An antibody Fv against the cysteine-rich VLP of Lachnobacterium bovis

An arginine on a helix is the landmark of this site, with an aspartate and a lysine close by, leucines along the same helix and a loop just beyond it. The target is the cysteine-rich VLP protein of Lachnobacterium bovis, possibly just one domain of it, and the binder is an antibody Fv. All structures and outcomes here come from computation, and none has been confirmed by experiment.

Target sequence: METKEETRYCRQCLLMDQAREGREKLDKYLSIIKKQDKTDEREYLRRLDLCRKCEKLVDATCSSCGCYVEFRAAVKHGKCPNNIW

Starting design: VH: DVQLVESGGGLVQPGGSRKLSCAASGFTFSNYAMHWVRQAPEKGLEWVAYILQLLGATYYADTVKGRFTISRDNPKNTLFLQMTSLRSEDTAMYYCAREPGFNSRGGYALVVWGAGTTVTVSS VL: DIQLTQSPASLAVSLGQRVTISCRASESLDYNGVNYLQWYQQKPGQPPKLLIYAASKLASGVPARFSGSGSGTDFSLNIHPVEEDDIAMYFCQQGHERPLTFGGGTKLEIK

Backbone model:
């Protein structure tokens, strides 16, 4: 059965798949995140430190949602699907 | 074959600048956080900086913050360290190093190391 | 910053003996039961080589005569039996938090 969280993560995963295709596409999708919606640097690094220690990390992505942790952690009001942050 | 090869070292005057390069091969470079670590002659190891895989967030040791800039060019599989305002204390062998990539809970373990390049800061 | 204190600074042992190198951290390296402490070997003229990660896990290709133990703030690297190839510097490193820090190193020699 589908959940709200799964639907939201599908959109994030699409953005992340496109980011793998090159730097130019990455820059485009970073511009979609408004400055006020970006996580500040201190919190961003804190979130990534926790992801670095997480058993769900596979090839820079979270295995719970398949999204790149760098992108997921960069959204200010984002939440870890495993409640680690 | 997984390999990291540093270059760009040499003799530099105090206050000078130097840019180090680290060429990566044998793995998908853009999947890994990368580090610089240095070792002064007959001394211990000192971590210098890291840069993340895709978005390029960086972190620096206090001893180099404001003077050194770590960067990467993922299409060219190359890591850089731009050093400025060099001091005699910066004299060291500089290594680039790679974190574990796949499903690793090593924290900041450094799995792959280059052979290093020497920077000597002397009058 | 987390400081790592290694002891001894140097030692010399006979082939076949057991060596224990200590690393003490100024703060706990434990996160959810995993201790983020690495051990590296550095032979003369070579870069460091990872031996042990997460305090006790053997890196790929490292002989079983190397082992790591400890938790919290106190960690040890054991080598048994010591072989000629083990002449090197040994460093501990914490990967628990930024900035990464290394111990001062231990020089191992064969008598």
């Amino acid at each position: 059965m589908e959940t709200k969280e799964e639907t939201r993560y599908c959109r994030q995963c699409l953005l992340m798949d496109q980011a793998r295709e090159g730097r130019e596409k990455l820059d485009k999708y970073l511009s979609i995140i408004k400055k006020q919606d970006k996580t500040d640097e201190r919190e961003y690094l804190r979130r990534l430190d926790l992801c670095r220690k997480c058993e769900k990390l596979v090839d820079a992505t979270c295995s719970s949602c398949g999204c790149y942790v760098e992108f997921r952690a960069a959204v200010k009001h984002g939440k870890c699907p495993n409640n680690i942050w | 074959d997984v390999q990291l090869v540093e270059s760009g070292g040499g003799l530099v005057q105090p206050g000078g600048s130097r840019k180090l390069s680290c060429a990566a091969s044998g793995f998908t470079f853009s999947n890994y956080a990368m580090h610089w670590v240095r070792q002064a002659p007959e001394k211990g190891l000192e971590w210098v900086a890291y840069i993340l895989q895709l978005l390029g967030a960086t972190y620096y040791a206090d001893t180099v913050k404001g003077r050194f800039t770590i960067s990467r060019d993922n299409p060219k599989n190359t890591l850089f360290l731009q050093m400025t305002s060099l001091r005699s204390e910066d004299t060291a062998m500089y290594y680039c190093a790679r974190e574990p990539g796949f499903n690793s809970r090593g924290g900041y373990a450094l799995v792959v190391w280059g052979a290093g390049t020497t920077v000597t800061v002397s009058s | 910053d987390i400081q790592l204190t290694q002891s001894p600074a140097s030692l010399a042992v006979s082939l076949g003996q057991r060596v224990t190198i200590s690393c003490r951290a100024s703060e706990s390296l434990d996160y959810n039961g995993v201790n983020y402490l690495q051990w590296y070997q550095q032979k003369p003229g070579q870069p460091p080589k990872l031996l042990i990660y997460a305090a006790s896990k053997l890196a790929s290709g490292v002989p079983a005569r190397f082992s790591g133990s400890g938790s919290g703030t106190d960690f040890s690297l054991n080598i048994h039996p010591v072989e000629e190839d083990d002449i090197a510097m040994y460093f501990c490193q914490q990967g628990h938090e930024r900035p990464l820090t290394f111990g001062g190193g231990t020089k191992l020699e064969i008598k």

Numbering runs sequentially along each chain and follows no antibody scheme. In the starting design, that arginine, target R52, forms a salt bridge with heavy-chain E99, while heavy-chain Y108 lies against it and hydrogen bonds to both it and target D49. Leucines of CDR-H2 cover a largely hydrophobic surface that includes target L26, L30 and L48. The light chain meets target L45, D49, L50 and K53. Each variant is made from the best design so far, the incumbent, and compared with it.

Heavy-chain G107R puts a long, charged side chain on a CDR-H3 glycine that only grazes target R52. Predicted binding is reduced, and the starting design stays. The variant has no reliable pose, so its contacts are unknown. An added positive charge near target R52 and K53 may be unwelcome, or the loop may need the flexibility of glycine.

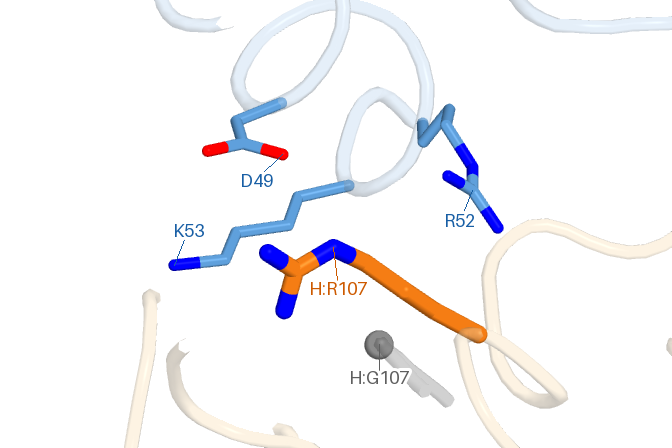
Heavy-chain G107R beside target D49, R52 and K53, with the old side chain in gray, the new one in orange and target residues in blue. Here and below, any dashes link polar atoms that lie close in one sampled model; a bond that most other predictions lack is treated as absent in the text.

Heavy-chain F102W enlarges a CDR-H3 aromatic that makes only light contact with target V58 and D59. Computed binding goes up sharply, and this variant becomes the incumbent. The tryptophan rests against target R52, A60 and V69, and its backbone hydrogen bonds to the backbone of target D59 and A60. The broader indole ring probably spans a space between the helices and the loop that phenylalanine leaves unfilled. Nearby, heavy-chain L54 gains packing on target L26 and E70, while heavy-chain L55 leaves target F71.

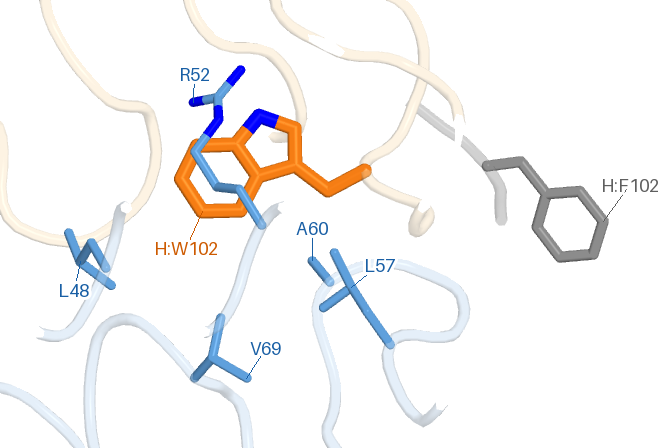
Heavy-chain F102W with target L48, R52, L57, A60 and V69, the old binder laid onto the new pose.

In CDR-H2, heavy-chain L54M replaces a leucine that touches target M16, L26, Y68 and E70 and makes a backbone hydrogen bond to E70. Predicted binding is essentially unchanged, so leucine stays. Methionine keeps target Y68, E70 and the hydrogen bond, and trades M16 and L26 for F71. This looks like an even exchange of hydrophobic contacts.

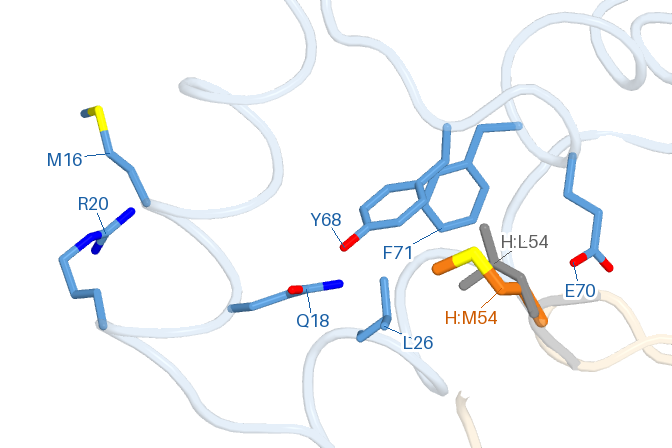
Heavy-chain L54M among target M16, L26, Y68, E70 and F71.

Heavy-chain A57W swaps a small CDR-H2 residue lying against target Y44 for the largest aromatic. The edit is predicted to diminish binding and is dropped. Tryptophan still touches target Y44 and also reaches E41, so the contacts alone do not explain the loss. The ring may be too bulky for a spot where the binder runs close to the helix.

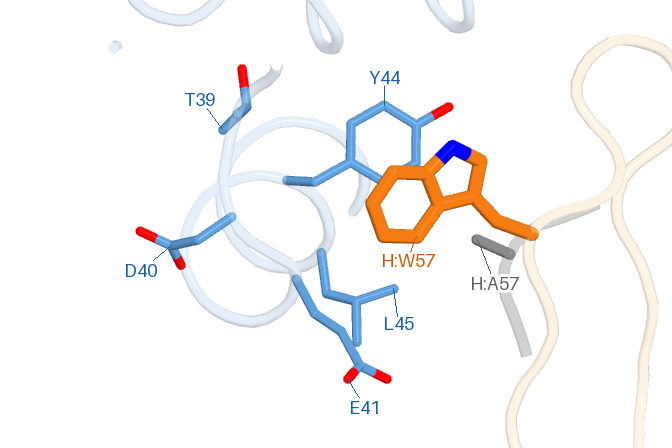
Heavy-chain A57W next to target E41, Y44 and L45.

Heavy-chain E99S removes the CDR-H3 carboxylate that pairs with target R52. The modelled interface deteriorates badly, and the incumbent keeps its glutamate. No dependable pose emerges for the variant. Serine is short and neutral and cannot form the salt bridge, which suggests that balancing the arginine's charge helps hold the complex in place.

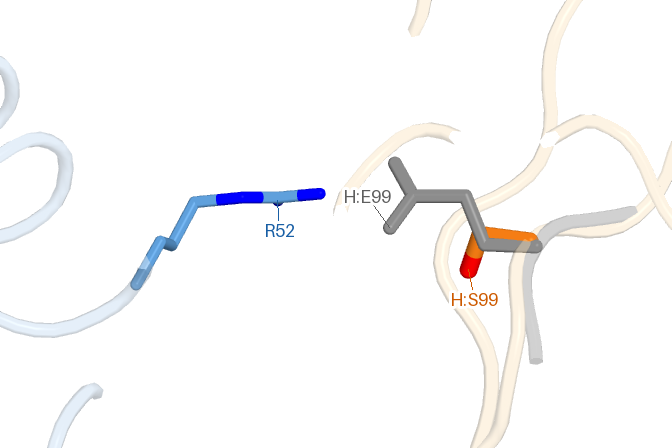
Heavy-chain E99S and target R52, the variant laid onto the earlier design's pose.

Heavy-chain W102Q puts a flexible amide in place of the tryptophan that contacts target R52, A60 and V69 and pairs with the loop backbone. Computed binding goes down steeply, and tryptophan is retained. Glutamine touches only target V58, and the backbone hydrogen bonds are gone. Heavy-chain L52 and Q53 pick up contacts with target L48, A60 and E70, apparently without making up the loss. Since phenylalanine also falls well short, the position seems to need the size and shape of an indole.

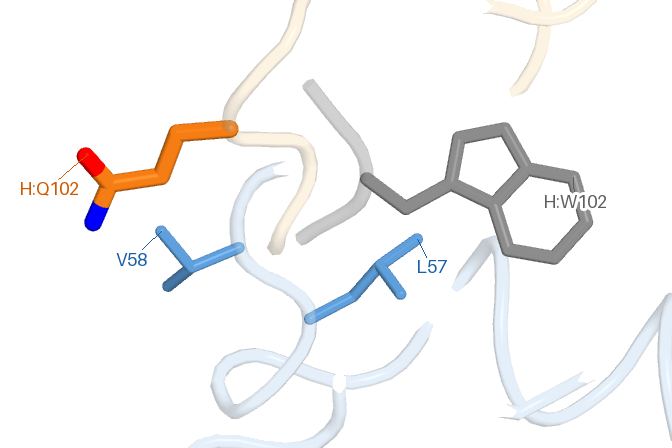
Heavy-chain W102Q near target L57 and V58, the old binder laid onto the new pose.

Heavy-chain L55I moves the branch point of a CDR-H2 side chain that sits on target L30, at a position whose backbone hydrogen bonds to target E70. Predicted binding is about the same, and the edit is not kept. Isoleucine holds on to target L30 and adds Y44 but loses the hydrogen bond. Neighboring contacts also rearrange, with heavy-chain Q53 now bonding to target E70. Gains and losses appear to cancel.

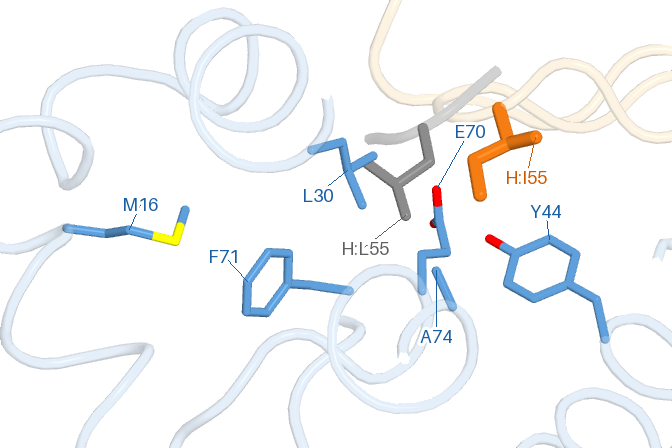
Heavy-chain L55I with target L30, Y44, E70 and F71.

Heavy-chain T58S takes a methyl group off a CDR-H2 residue that just brushes target E41 and L45. Predicted binding is improved, giving a new incumbent that carries both W102 and S58. The pose shifts, and the serine's backbone hydrogen bonds to target E41. Heavy-chain Y50 and L52 settle onto target L45, and heavy-chain N31 reaches target R23. In exchange, heavy-chain L54 leaves target Y68, and both L54 and L55 lose their backbone bonds to target E70. The smaller, unbranched side chain may let CDR-H2 sit better along the helix, so the benefit is probably spread across the new pose.

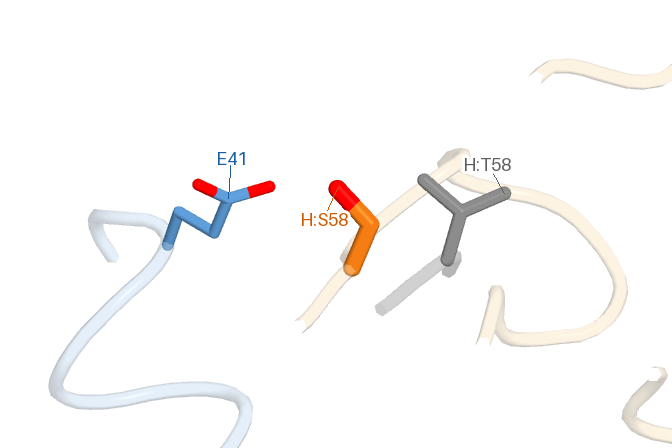
Heavy-chain T58S beside target E41.

Heavy-chain S104K introduces a positive charge at a CDR-H3 serine that touches target E55. Computed binding holds steady, and serine remains. The lysine lies against target E55 without forming a salt bridge, and its backbone bonds to that of target L57. Heavy-chain N103 and G107 also gain hydrogen bonds, to target D59 and R52 respectively. The contacts do not reveal why these additions bring no benefit.

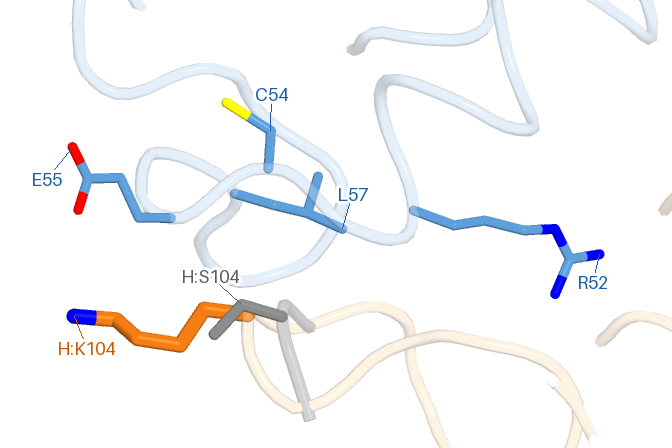
Heavy-chain S104K with target R52, C54, E55 and L57.

Light-chain R98F replaces the CDR-L3 arginine that forms a salt bridge with target D49. The modelled interface is neither better nor worse, and the incumbent stands. Phenylalanine makes only glancing contact with target D49. This salt bridge therefore seems dispensable, perhaps because exposed charge pairs compete with water and often contribute little.

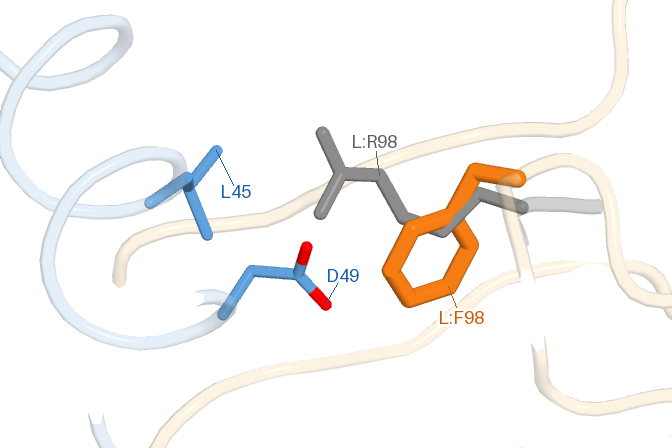
Light-chain R98F near target L45 and D49.

Heavy-chain Q53Y places an aromatic ring at a CDR-H2 glutamine resting on target E70. Computed binding goes down, so the edit is set aside. Tyrosine hydrogen bonds to target R52 and contacts A60, V69 and E70, but the pose shifts. Heavy-chain L52 moves toward target L48 and R52, and the contacts with target L45 and R23 that came with S58 disappear. The tyrosine reaches the same surface that heavy-chain W102 uses, and it may crowd that space at the expense of the fit along the helix.

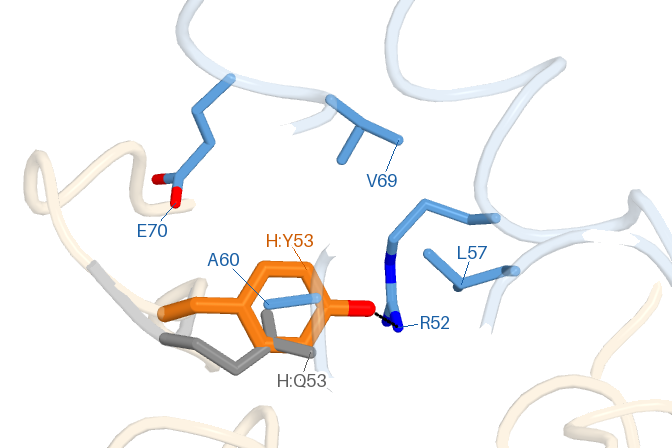
Heavy-chain Q53Y with target R52, A60, V69 and E70, the old binder laid onto the new pose.

Heavy-chain F27Y adds a hydroxyl to a CDR-H1 residue with no steady contact on the target. Predicted binding is unchanged, and phenylalanine stays. Tyrosine finds no lasting partner either, as might be expected for a conservative edit outside the interface.

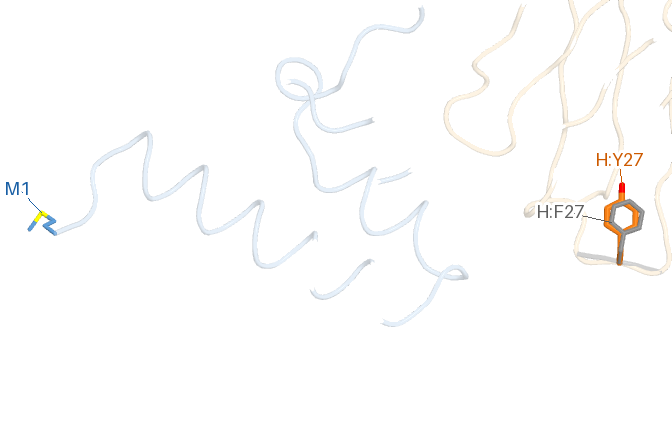
Heavy-chain F27Y and target M1.

Also in CDR-H1, heavy-chain Y32N shortens a residue that hydrogen bonds to target T3. This is predicted to diminish binding greatly, and the incumbent keeps its tyrosine. Asparagine makes no steady target contact, although heavy-chain L54 regains its bond to target E70 and heavy-chain W102 touches target L57. The loss is large for a hydrogen bond near the end of a chain, so the ring may also support the neighboring antibody loops, a role the contacts cannot confirm.

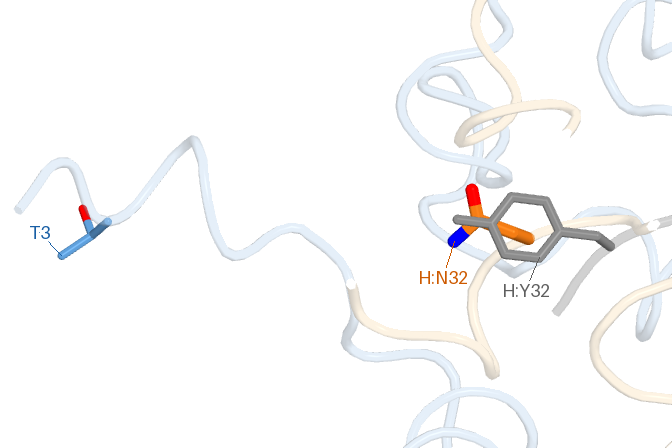
Heavy-chain Y32N and target T3.

Heavy-chain G26Y builds a large side chain onto a CDR-H1 glycine that has no consistent contact with the target. Computed binding stays level, and the edit is not adopted. The tyrosine does not engage the target either, probably because it lies too far out on the rim.

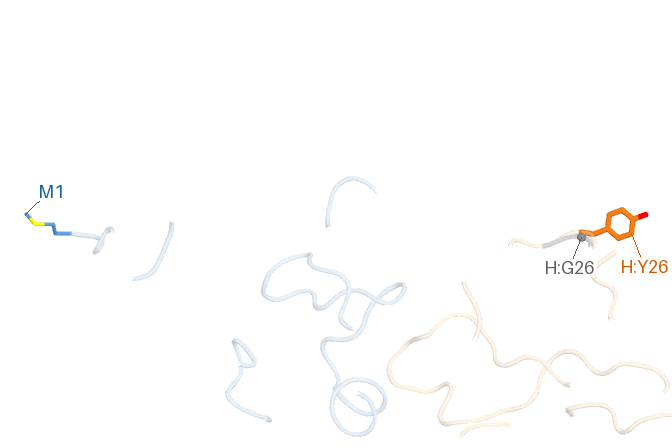
Heavy-chain G26Y and target M1.

Heavy-chain S104L tries a hydrophobic residue at the serine that touches target E55. Predicted binding shows no real change, leaving the incumbent in place. Leucine has no steady target contact. The backbone bond between heavy-chain W102 and target D59 is lost, as is the salt bridge between light-chain R98 and target D49. With serine, lysine and leucine performing alike, the side chain at this position appears to matter little.

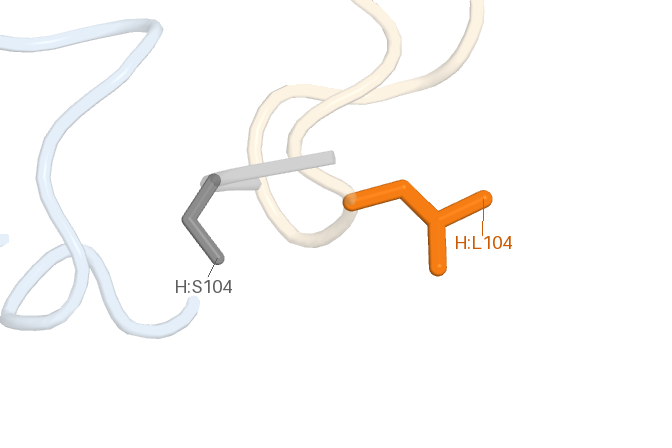
Heavy-chain S104L, the old binder laid onto the new pose, with no target residue close enough to be drawn.

Heavy-chain G26M puts a flexible hydrophobic side chain on the CDR-H1 glycine that stands clear of the target. The modelled interface is much as before, and glycine is kept. Like tyrosine, methionine makes no stable contact, which suggests that this position has little to reach.

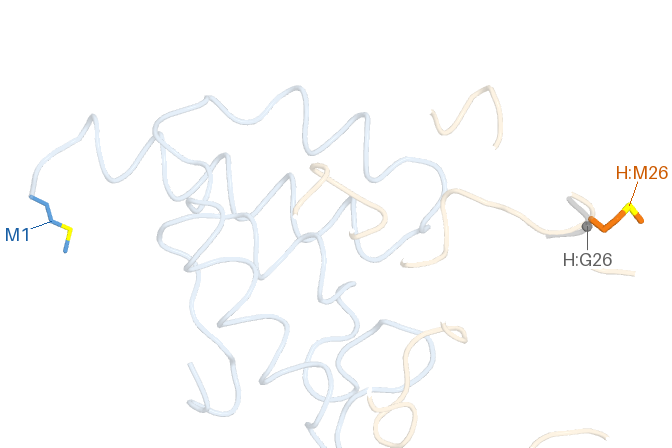
Heavy-chain G26M and target M1.

Heavy-chain E99D shortens by one carbon the acidic residue paired with target R52. The edit is predicted to boost binding, and the variant becomes the incumbent. Aspartate preserves the salt bridge. Heavy-chain L52 gains target L48, and heavy-chain W102 adds packing on target L57 and a hydrogen bond to target E70, while giving up its backbone bond to target D59. Heavy-chain N31 no longer lies against target R23, though it hydrogen bonds to it. Read alongside E99S, this suggests that the charge is needed and that a shorter reach lets the neighboring side chains seat more closely.

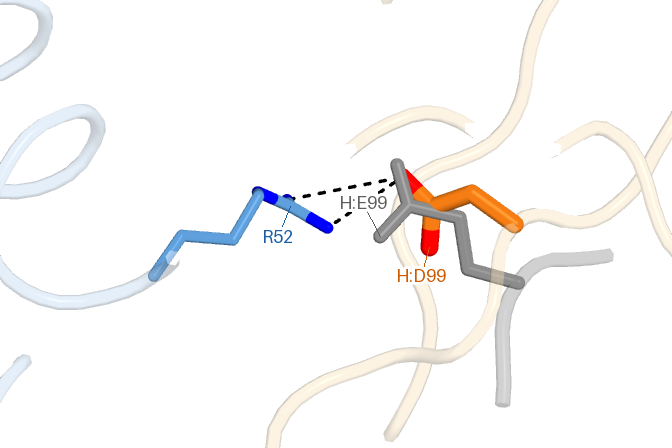
Heavy-chain E99D and target R52.

The best design overall carries heavy-chain F102W, T58S and E99D, with the light chain unaltered. Its predicted binding is greatly improved over the start, and its interface is modelled with confidence.

Final design: VH: DVQLVESGGGLVQPGGSRKLSCAASGFTFSNYAMHWVRQAPEKGLEWVAYILQLLGASYYADTVKGRFTISRDNPKNTLFLQMTSLRSEDTAMYYCARDPGWNSRGGYALVVWGAGTTVTVSS VL: DIQLTQSPASLAVSLGQRVTISCRASESLDYNGVNYLQWYQQKPGQPPKLLIYAASKLASGVPARFSGSGSGTDFSLNIHPVEEDDIAMYFCQQGHERPLTFGGGTKLEIK

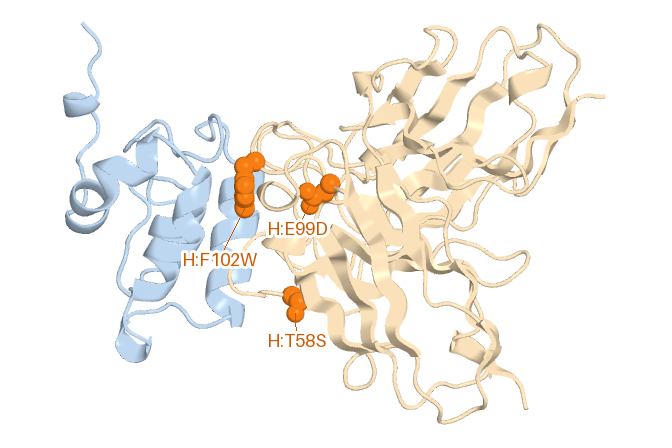
The whole final complex, with the target in pale blue, the binder in pale orange and the side chains that differ from the start as orange spheres.

The predictions favor a binder organized around target R52. They call for a carboxylate at heavy-chain 99, with aspartate preferred to glutamate, and a tryptophan at heavy-chain 102 that lies against the arginine and extends to target L48, L57, A60, V69 and E70. Along the helix bearing target E41, Y44 and L45, they favor small residues, namely alanine at heavy-chain 57 and serine at 58. Medium-sized hydrophobic side chains at heavy-chain 54 and 55 suit the patch around target L26 and L30, with some latitude in shape. Tyrosine at heavy-chain 32 is worth keeping, although its role is uncertain. Heavy-chain Y108 and light-chain Y31, Y36 and H96 cover target D49 through K53 in the model, but no variant tests them.

The predictions argue against removing the charge at heavy-chain 99, shrinking heavy-chain 102 or 32, adding large aromatics at heavy-chain 53 or 57, and placing arginine at heavy-chain 107. The edits tried at heavy-chain 26, 27 and 104 and at light-chain 98 leave predicted binding about where it is. On this target, extra contacts are a poor guide by themselves, and the edits favored are those that appear to improve the fit around R52 and along its helix.